# A nanobody against the Ig-like domain of human TREM-1

The nanobody covers a surface made mostly of β-strands on the Ig-like V-type domain of human triggering receptor expressed on myeloid cells 1 (TREM-1). Aromatic and aliphatic side chains lie here among charged ones and exposed backbone. Every complex described is a computed model, and every binding outcome is a prediction drawn from those models rather than a measurement.

Target sequence: EEKYELKEGQTLDVKCDYTLEKFASSQKAWQIIRDGEMPKTLACTERPSKNSHPVQVGRIILEDYHDHGLLRVRMVNLQVEDSGLYQCVIYQPPKEPHMLFDRIRLVVT

Starting nanobody: EVQLVESGGGVVQPGRSLRLSCAASGFFFAVWDMHWVRQAPGKGLEWIGYIDDEGNTEYNPSLKSLVTISRDDSTNTLYLQMNSLRAEDTAIYYCAKPYGVSILPGDIEKLDYWGKGTLVTVSS

The predicted pose of the binder on its target:
């Protein structure tokens, strides 16, 4: 995991690269990991995932850029309680999620 | 392959202005925060400033009055305008970007991709 320190009101902006052809239509998800629990999905793209189509769940915005093999995840207007451990995945139950990027330890102050 | 190529450096007299360019390729430039950093001879790295994907800028307070960062997403080009150059502005100037997470001002340890730099010499 890698630690990122941000202040309240700022935006966490993550670019999660994936193999273009393999995962373009796959559902992508932003998940939080809590102690001793399975990862919890906070937001996910549609199934199939739509190109350049923002999906917003509260303060979380996902946008999948198929032409660039990139899932953009933004958490806007950060709050201290957003602090936690997050991951960006290909969401493919019953298979285990496939991590697209190293886990992010977010610290909001 | 991410490539960042700086140009526009050279020898310039004190008091003059200079614009540096950074040509970007191999990534989706339009969604990235892009940064300028410099290194004076015998000194450490000094963060100059950044511009986000929406065009918002933030600068090192010690340099804020001397520099302006801009971008052109249609040509994948980042710019650094420097004014009223002084001898202490002699440095290698780099453009840089983070790998996977946009970073905040001054956190140069999180910048993962760097150009080779362009030398600016401010000399009488």
């Amino acid at each position: 995991e890698e630690k990122y320190e941000l202040k309240e009101g700022q935006t966490l902006d993550v670019k999660c690269d994936y193999t273009l052809e393999k995962f373009a239509s796959s559902q992508k998800a932003w998940q939080i990991i809590r102690d001793g629990e399975m990862p919890k999905t906070l937001a996910c793209t549609e199934r199939p995932s739509k190109n350049s189509h923002p999906v917003q769940v509260g303060r979380i915005i996902l946008e999948d850029y198929h032409d660039h093999g990139l899932l953009r995840v933004r958490m806007v207007n950060l709050q201290v309680e957003d602090s936690g451990l997050y991951q960006c995945v290909i969401y493919q139950p019953p298979k285990e999620p496939h991590m697209l990027f190293d886990r992010i330890r977010l610290v909001v102050t | 392959e991410v490539q960042l190529v700086e140009s526009g450096g050279g020898v310039v007299q004190p008091g003059r202005s200079l614009r540096l360019s950074c040509a970007a390729s191999g990534f989706f430039f339009a969604v990235w925060d892009m940064h300028w950093v410099r290194q004076a001879p015998g000194k450490g790295l000094e963060w100059i400033g950044y511009i986000d994907d929406e065009g918002n800028t933030e600068y090192n307070p010690s340099l804020k009055s001397l520099v302006t960062i801009s971008r052109d997403d249609s040509t994948n080009t980042l710019y650094l305008q420097m004014n009223s150059l002084r001898a202490e502005d002699t440095a290698i100037y780099y453009c840089a970007k983070p790998y996977g997470v946009s970073i905040l001002p001054g956190d140069i340890e999180k910048l993962d991709y760097w150009g080779k730099g362009t030398l600016v010499t401010v000399s009488s």

Numbering is sequential along each chain and follows no antibody scheme. At the start, the binder's CDR3 pairs with the backbone of target Asp13 and Lys15, CDR1 lies against target Lys15, Tyr65 and His68, and CDR2 reaches target Arg72. Each variant is built on and compared with the template, the best design so far.

## Phe28Tyr, Tyr99Lys, Ser102Lys

Following these substitutions, the target is predicted to be bound better than by the starting design. In CDR1, Tyr28 keeps the old ring's contacts with target Tyr65 and His68 and adds Leu70. In CDR3, Lys99 still rests on target Phe101, while its charged tip gains a salt bridge to target Asp102. Binder Lys102 keeps the backbone bond to target Asp13 but loses serine's hydrogen bond to target Lys15. Added packing and charge pairing may both contribute. All three substitutions enter the template.

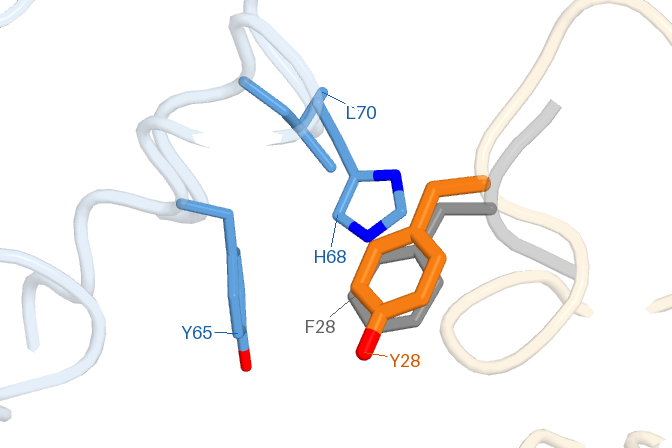
Phe28Tyr, with the old side chain gray, the new one orange, and target Tyr65, His68 and Leu70 blue. Dashes in these pictures mark polar contacts in a single prediction; the text follows the consensus of the predictions, so the two can differ.

## Val31Leu, Gly100Met, Lys110Gln

This set of CDR1 and CDR3 substitutions weakens predicted binding. Binder Met100 adds packing against target Val14, Phe101 and Ile104, but neighboring Lys99 loses target Phe101 and Asp102, suggesting competition for space. Binder Leu31 gives up target Arg72, while binder Gln110 preserves lysine's contacts. The template stays.

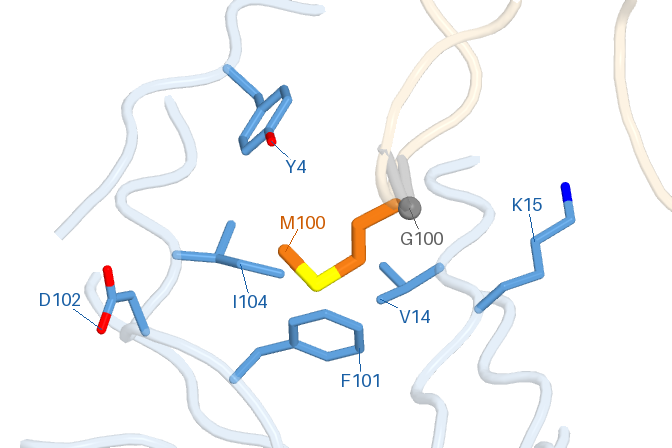
Gly100Met beside target Val14, Lys15, Phe101, Asp102 and Ile104.

## Tyr28Leu, Val101Leu

Swap in these leucines and the nanobody ends up a weaker binder in the model. Both keep their predecessors' partners, which for binder position 101 are the hydrophobic target residues Tyr4, Val14, Phe101 and Ile104. However, binder Val31 loses target Tyr65, and binder Lys99 loses target Phe101 and Asp102, so the cost may be indirect. Neither is kept.

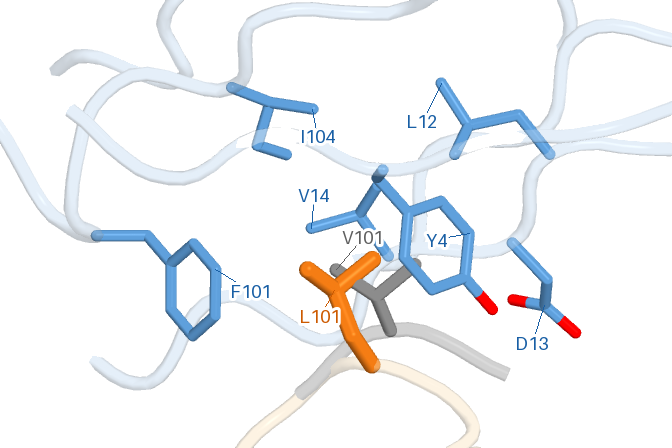
Val101Leu among target Tyr4, Val14, Phe101 and Ile104.

## Gly55Asp, Asp107Asn, Asp112Lys

With these substitutions, the target is expected to be bound better than by the template. Position 55 in CDR2 and positions 107 and 112 in CDR3 make no lasting target contact before or after, so contacts do not explain the gain. A less negative CDR3 might suit acidic target residues such as Glu2. All three are carried forward.

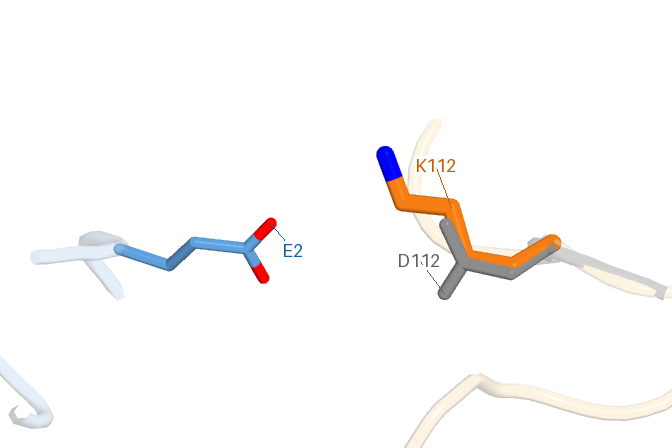
Asp112Lys shown with target Glu2.

## Gly100Tyr, Val101Gly, Ile108Leu

These CDR3 substitutions weaken modeled binding. Binder Tyr100 lies against target Glu2, Tyr4 and Phe101, but binder Gly101 only grazes the surface that valine filled. Binder Lys99 loses its partners, and binder position 108 makes no persistent contact with either side chain. The new ring apparently cannot make up for these losses, and the template stands.

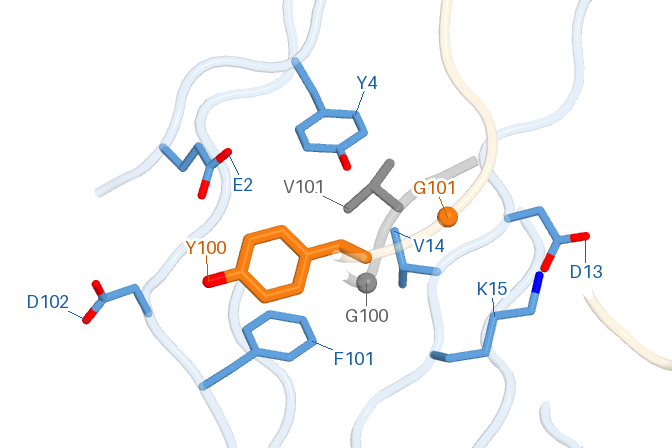
Gly100Tyr and Val101Gly near target Glu2, Tyr4, Val14 and Phe101.

## Val101Gly, Lys110Gln

Swap in this pair and the predicted result is a far weaker binder. Binder Gly101 gains a backbone bond to target Asp13 but gives up valine's hydrophobic packing, and adjacent Gly100 loses its backbone bond to target Lys15. Binder Gln110 holds the backbone of target Lys3 but leaves Tyr4. Valine may help position the loop as well as fill space. Both substitutions are dropped.

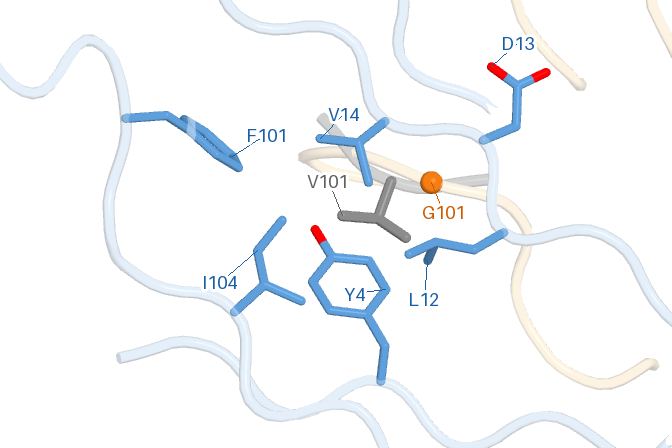
Val101Gly with target Tyr4, Asp13, Val14, Phe101 and Ile104.

## Tyr28Phe, Val31Phe

Following these CDR1 substitutions, the target is predicted to be bound far worse than by the template. Binder Phe31 reaches target Leu70 but no longer packs against Lys15 or Arg72. Binder Phe28 retains only target His68, and binder Leu104 loses target Leu6. The two rings may compete for the surface around target Tyr65. The template is unchanged.

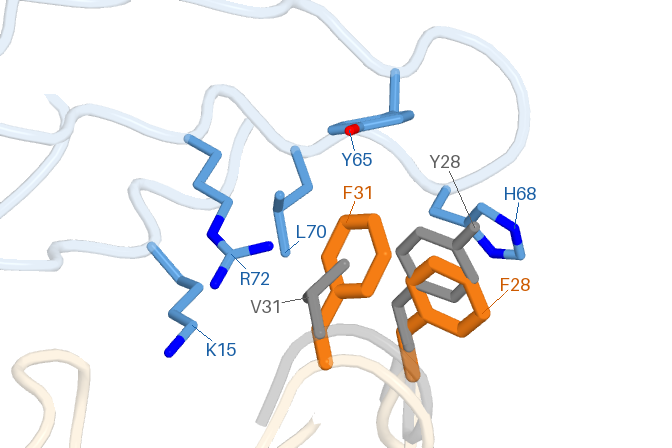
Val31Phe and Tyr28Phe beside target Lys15, Tyr65, His68, Leu70 and Arg72.

## Val101Leu, Lys102Asn

This CDR3 pair leaves computed binding about as it is. Binder Leu101 keeps valine's partners and adds target Leu12, while binder Asn102 hydrogen-bonds to the backbone of target Thr11 and Asp13. These gains may offset binder Lys99 losing target Phe101 and Asp102. The variant is not adopted.

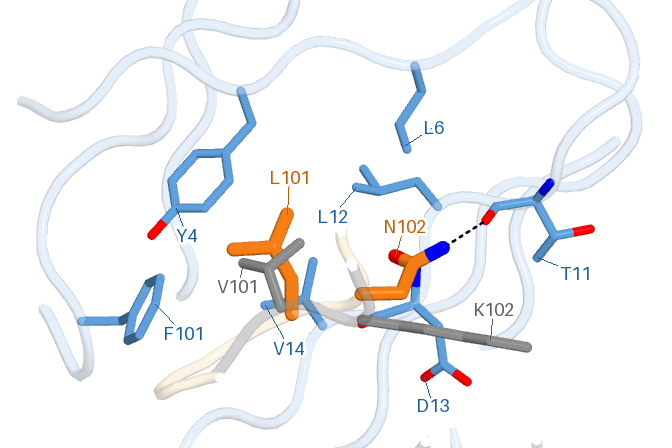
Val101Leu and Lys102Asn along target Thr11, Leu12, Asp13 and Val14.

## Val101Gly, Lys102Thr

Put in these smaller residues and the nanobody is expected to bind more weakly. Binder Thr102 adds a hydrogen bond to the backbone of target Asp13, but binder Gly101 makes only glancing contact, and binder Lys110 leaves target Tyr4. New polar contacts seem a poor replacement for valine's nonpolar bulk. The template stays.

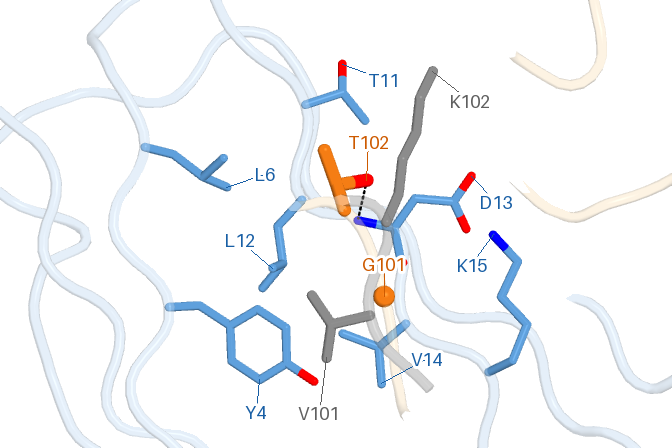
Val101Gly and Lys102Thr near target Tyr4, Asp13 and Val14.

## Tyr28Asn, Val31Asp, Asp53Tyr

After these substitutions, the modeled target is bound far worse than by the template. Binder Asn28 merely brushes target His68. Binder Asp31 shifts to target His68 and Leu70, giving up Lys15, Tyr65 and Arg72. In CDR2, Tyr53 meets target Lys15 and replaces the salt bridge to target Arg72 with a hydrogen bond. Lost packing and lost charge pairing are both plausible causes. None is kept.

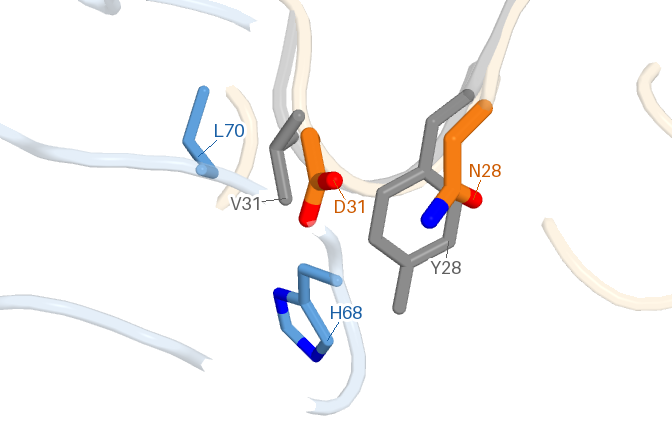
Val31Asp and Tyr28Asn near target His68 and Leu70, with the old binder overlaid on the new pose.

## Tyr28Val, Val31Asp, Val101Ile

These CDR1 and CDR3 substitutions greatly weaken predicted binding. The nanobody cannot be placed reliably on the target, so there are no new contacts to interpret. As in the previous variant, binder position 28 loses its ring and position 31 gains a charge, which hints at a shared cause. The template stands.

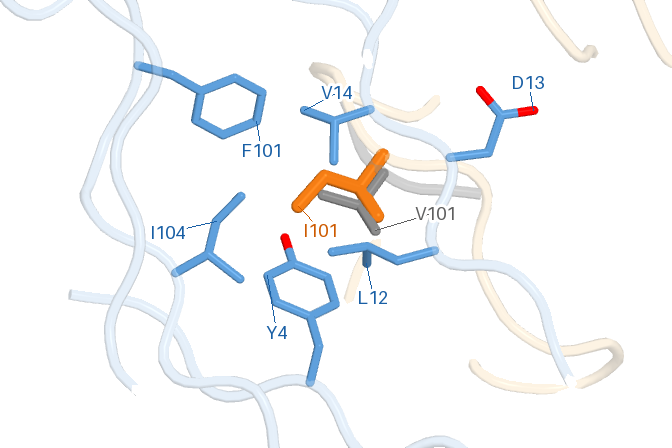
Val101Ile with target Tyr4, Val14, Phe101 and Ile104.

## Val31Ile, Gly100Trp

Swap in these larger residues and the nanobody ends up a weaker predicted binder. Binder Ile31 trades target Arg72 for Leu70, which binder Tyr28 loses. Binder Trp100 keeps the backbone bond to target Lys15 and leans on target Phe101, while binder Lys99 loses its packing and salt bridge. Each new side chain seems to gain at a neighbor's expense. Neither is retained.

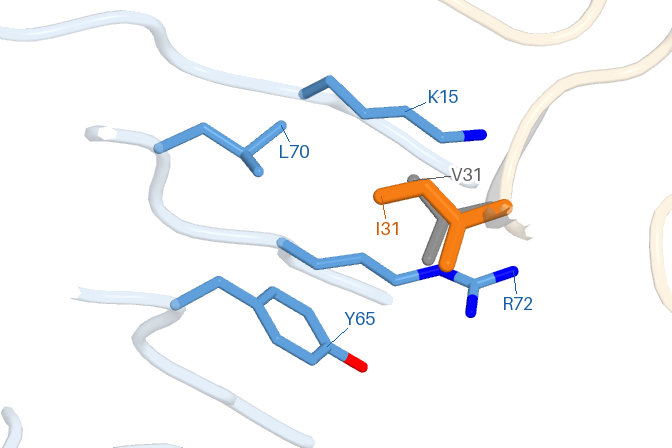
Val31Ile beside target Lys15, Tyr65, Leu70 and Arg72.

## Asp53Glu, Lys99Leu

Following this pair, the target is expected to be bound worse than by the template. Binder Glu53, like aspartate, pairs with target Arg72 while sitting near the like charge of target Asp13. Binder Leu99 still touches target Phe101 but cannot form a salt bridge to target Asp102. That loss may contribute, despite new bridges from binder Lys110 and Lys112 to target Glu2. The template is unchanged.

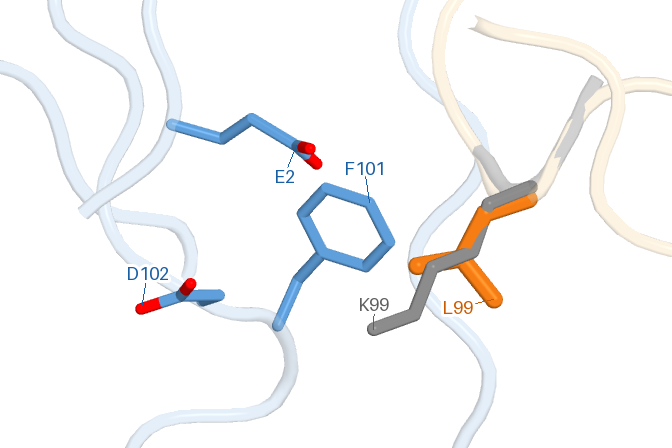
Lys99Leu near target Glu2, Phe101 and Asp102.

## Val31Leu, Lys99Gly, Lys102Asn

These CDR1 and CDR3 substitutions leave predicted binding roughly unchanged. Binder Leu31 keeps target Tyr65 and Arg72, while binder Gly99 loses lysine's contacts entirely. Binder Asn102 again bonds to the backbone of target Thr11 and Asp13 and may compensate. Lysine at binder position 99 is thus dispensable in this combination, but the template stays.

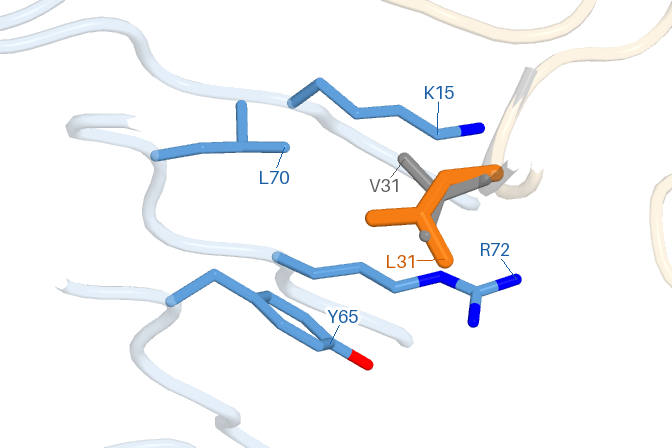
Val31Leu with target Lys15, Tyr65, Leu70 and Arg72.

## Val31Gln, Val101Gly

Replace both valines this way and the nanobody is computed to be a far weaker binder. No dependable bound arrangement emerges, so new contacts offer no explanation. The template's valines rest on separate target patches, and disturbing both may leave too little to hold the loops in place. The variant is discarded.

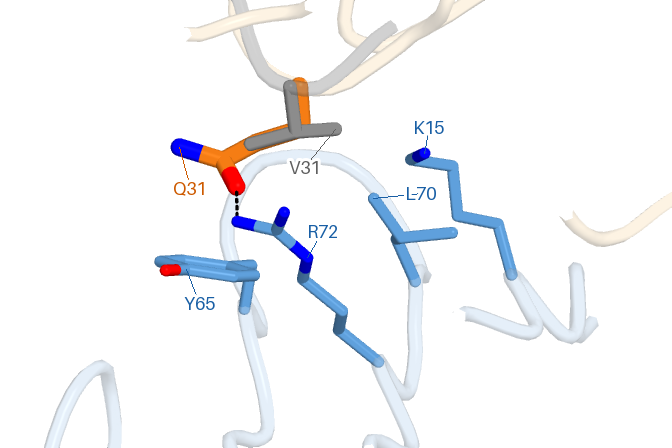
Val31Gln with target Lys15, Tyr65, Leu70 and Arg72.

## Asp53Glu, Gly100Gln

With these substitutions, the target is predicted to be bound about as well as by the template. Binder Glu53 keeps the salt bridge to target Arg72. Binder Gln100 retains its backbone bond and touches target Phe101, while binder Lys99 disengages. Salt bridges from binder Lys110 and Lys112 to target Glu2 also appear, though they occur in poorer variants too. Neither substitution is adopted.

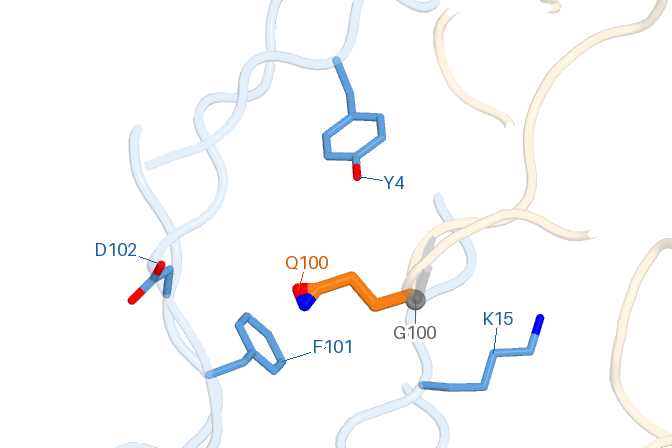
Gly100Gln near target Tyr4, Lys15, Phe101 and Asp102.

## Trp32Tyr, Ile108Leu

This CDR1 and CDR3 pair strengthens predicted binding. Binder Tyr32 keeps tryptophan's contact with target Lys15 and takes over target Leu70 from binder Tyr28. Binder Leu108, like isoleucine, has no stable target partner. The smaller ring may fit better between target Lys15 and Leu70, but neither substitution is tested alone. Both enter the template.

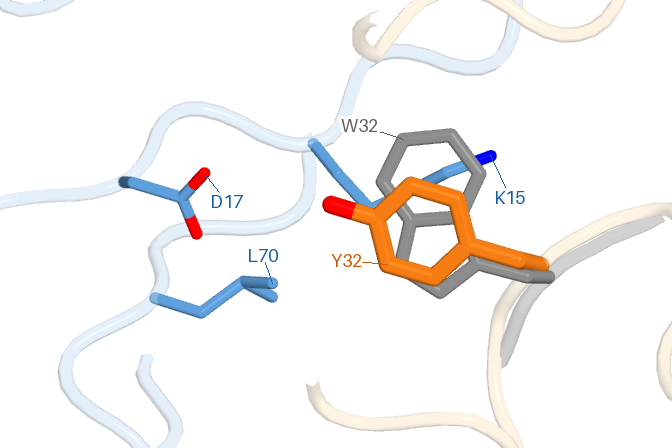
Trp32Tyr beside target Lys15, Asp17 and Leu70.

## Lys99Gly, Lys102Thr, Leu104Asn

Swap in these CDR3 residues and the modeled nanobody ends up a weaker binder. Binder Gly99 loses target Phe101 and Asp102. Binder Asn104 trades packing against target Leu6 for a hydrogen bond to the backbone of target Glu5. Binder Thr102 picks up target Leu6 and a further bond to the backbone of target Asp13, apparently too little to compensate. The template stands.

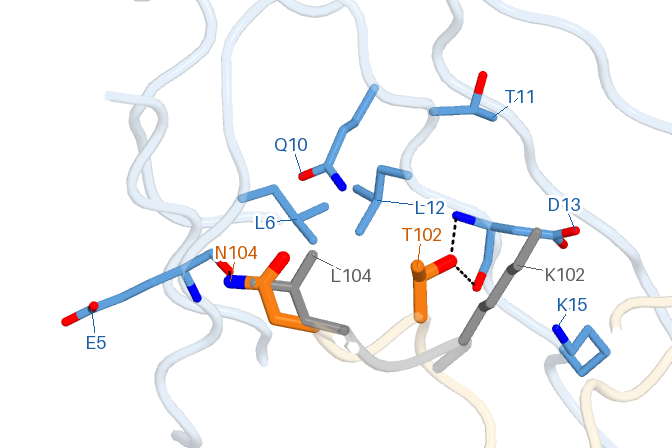
Lys102Thr and Leu104Asn near target Glu5, Leu6 and Asp13.

## The final design and the target's preferences

The best design overall is the Trp32Tyr, Ile108Leu variant, which also carries Phe28Tyr, Gly55Asp, Tyr99Lys, Ser102Lys, Asp107Asn and Asp112Lys. It is predicted to bind far better than the starting nanobody, with a confidently modeled interface.

Final sequence: EVQLVESGGGVVQPGRSLRLSCAASGFYFAVYDMHWVRQAPGKGLEWIGYIDDEDNTEYNPSLKSLVTISRDDSTNTLYLQMNSLRAEDTAIYYCAKPKGVKILPGNLEKLKYWGKGTLVTVSS

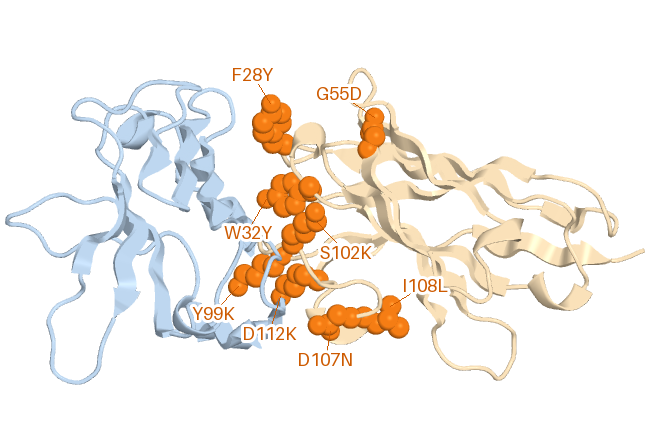
The whole final complex, with the target pale blue, the binder pale orange and side chains that differ from the start as orange spheres.

The predictions favor a CDR3 that pairs with the target's strand, with binder positions 100 and 102 bonding backbone to backbone with target Lys15 and Asp13. Between them, binder position 101 needs a hydrophobic side chain against target Tyr4, Val14, Phe101 and Ile104. Valine serves, and leucine is tolerated alongside binder Asn102. Glycine at binder position 100 appears to leave room for Lys99 to reach target Phe101 and Asp102, although some variants break even without these contacts. Binder Leu104 and Lys110 extend the interface to target Leu6, Lys3 and Tyr4.

In CDR1, the models favor tyrosines at 28 and 32 around a compact hydrophobic residue at 31, together covering target Lys15, Tyr65, His68 and Leu70. An acidic residue at binder position 53 complements target Arg72, and a less negative CDR3 may also help.

Above all, the predictions argue against glycine at binder position 101 and against aspartate, glutamine or phenylalanine at 31. Variants with a large hydrophobic residue at binder position 100, or no ring at 28, also consistently fare worse. Each of these preferences is inferred from substitutions made in combination.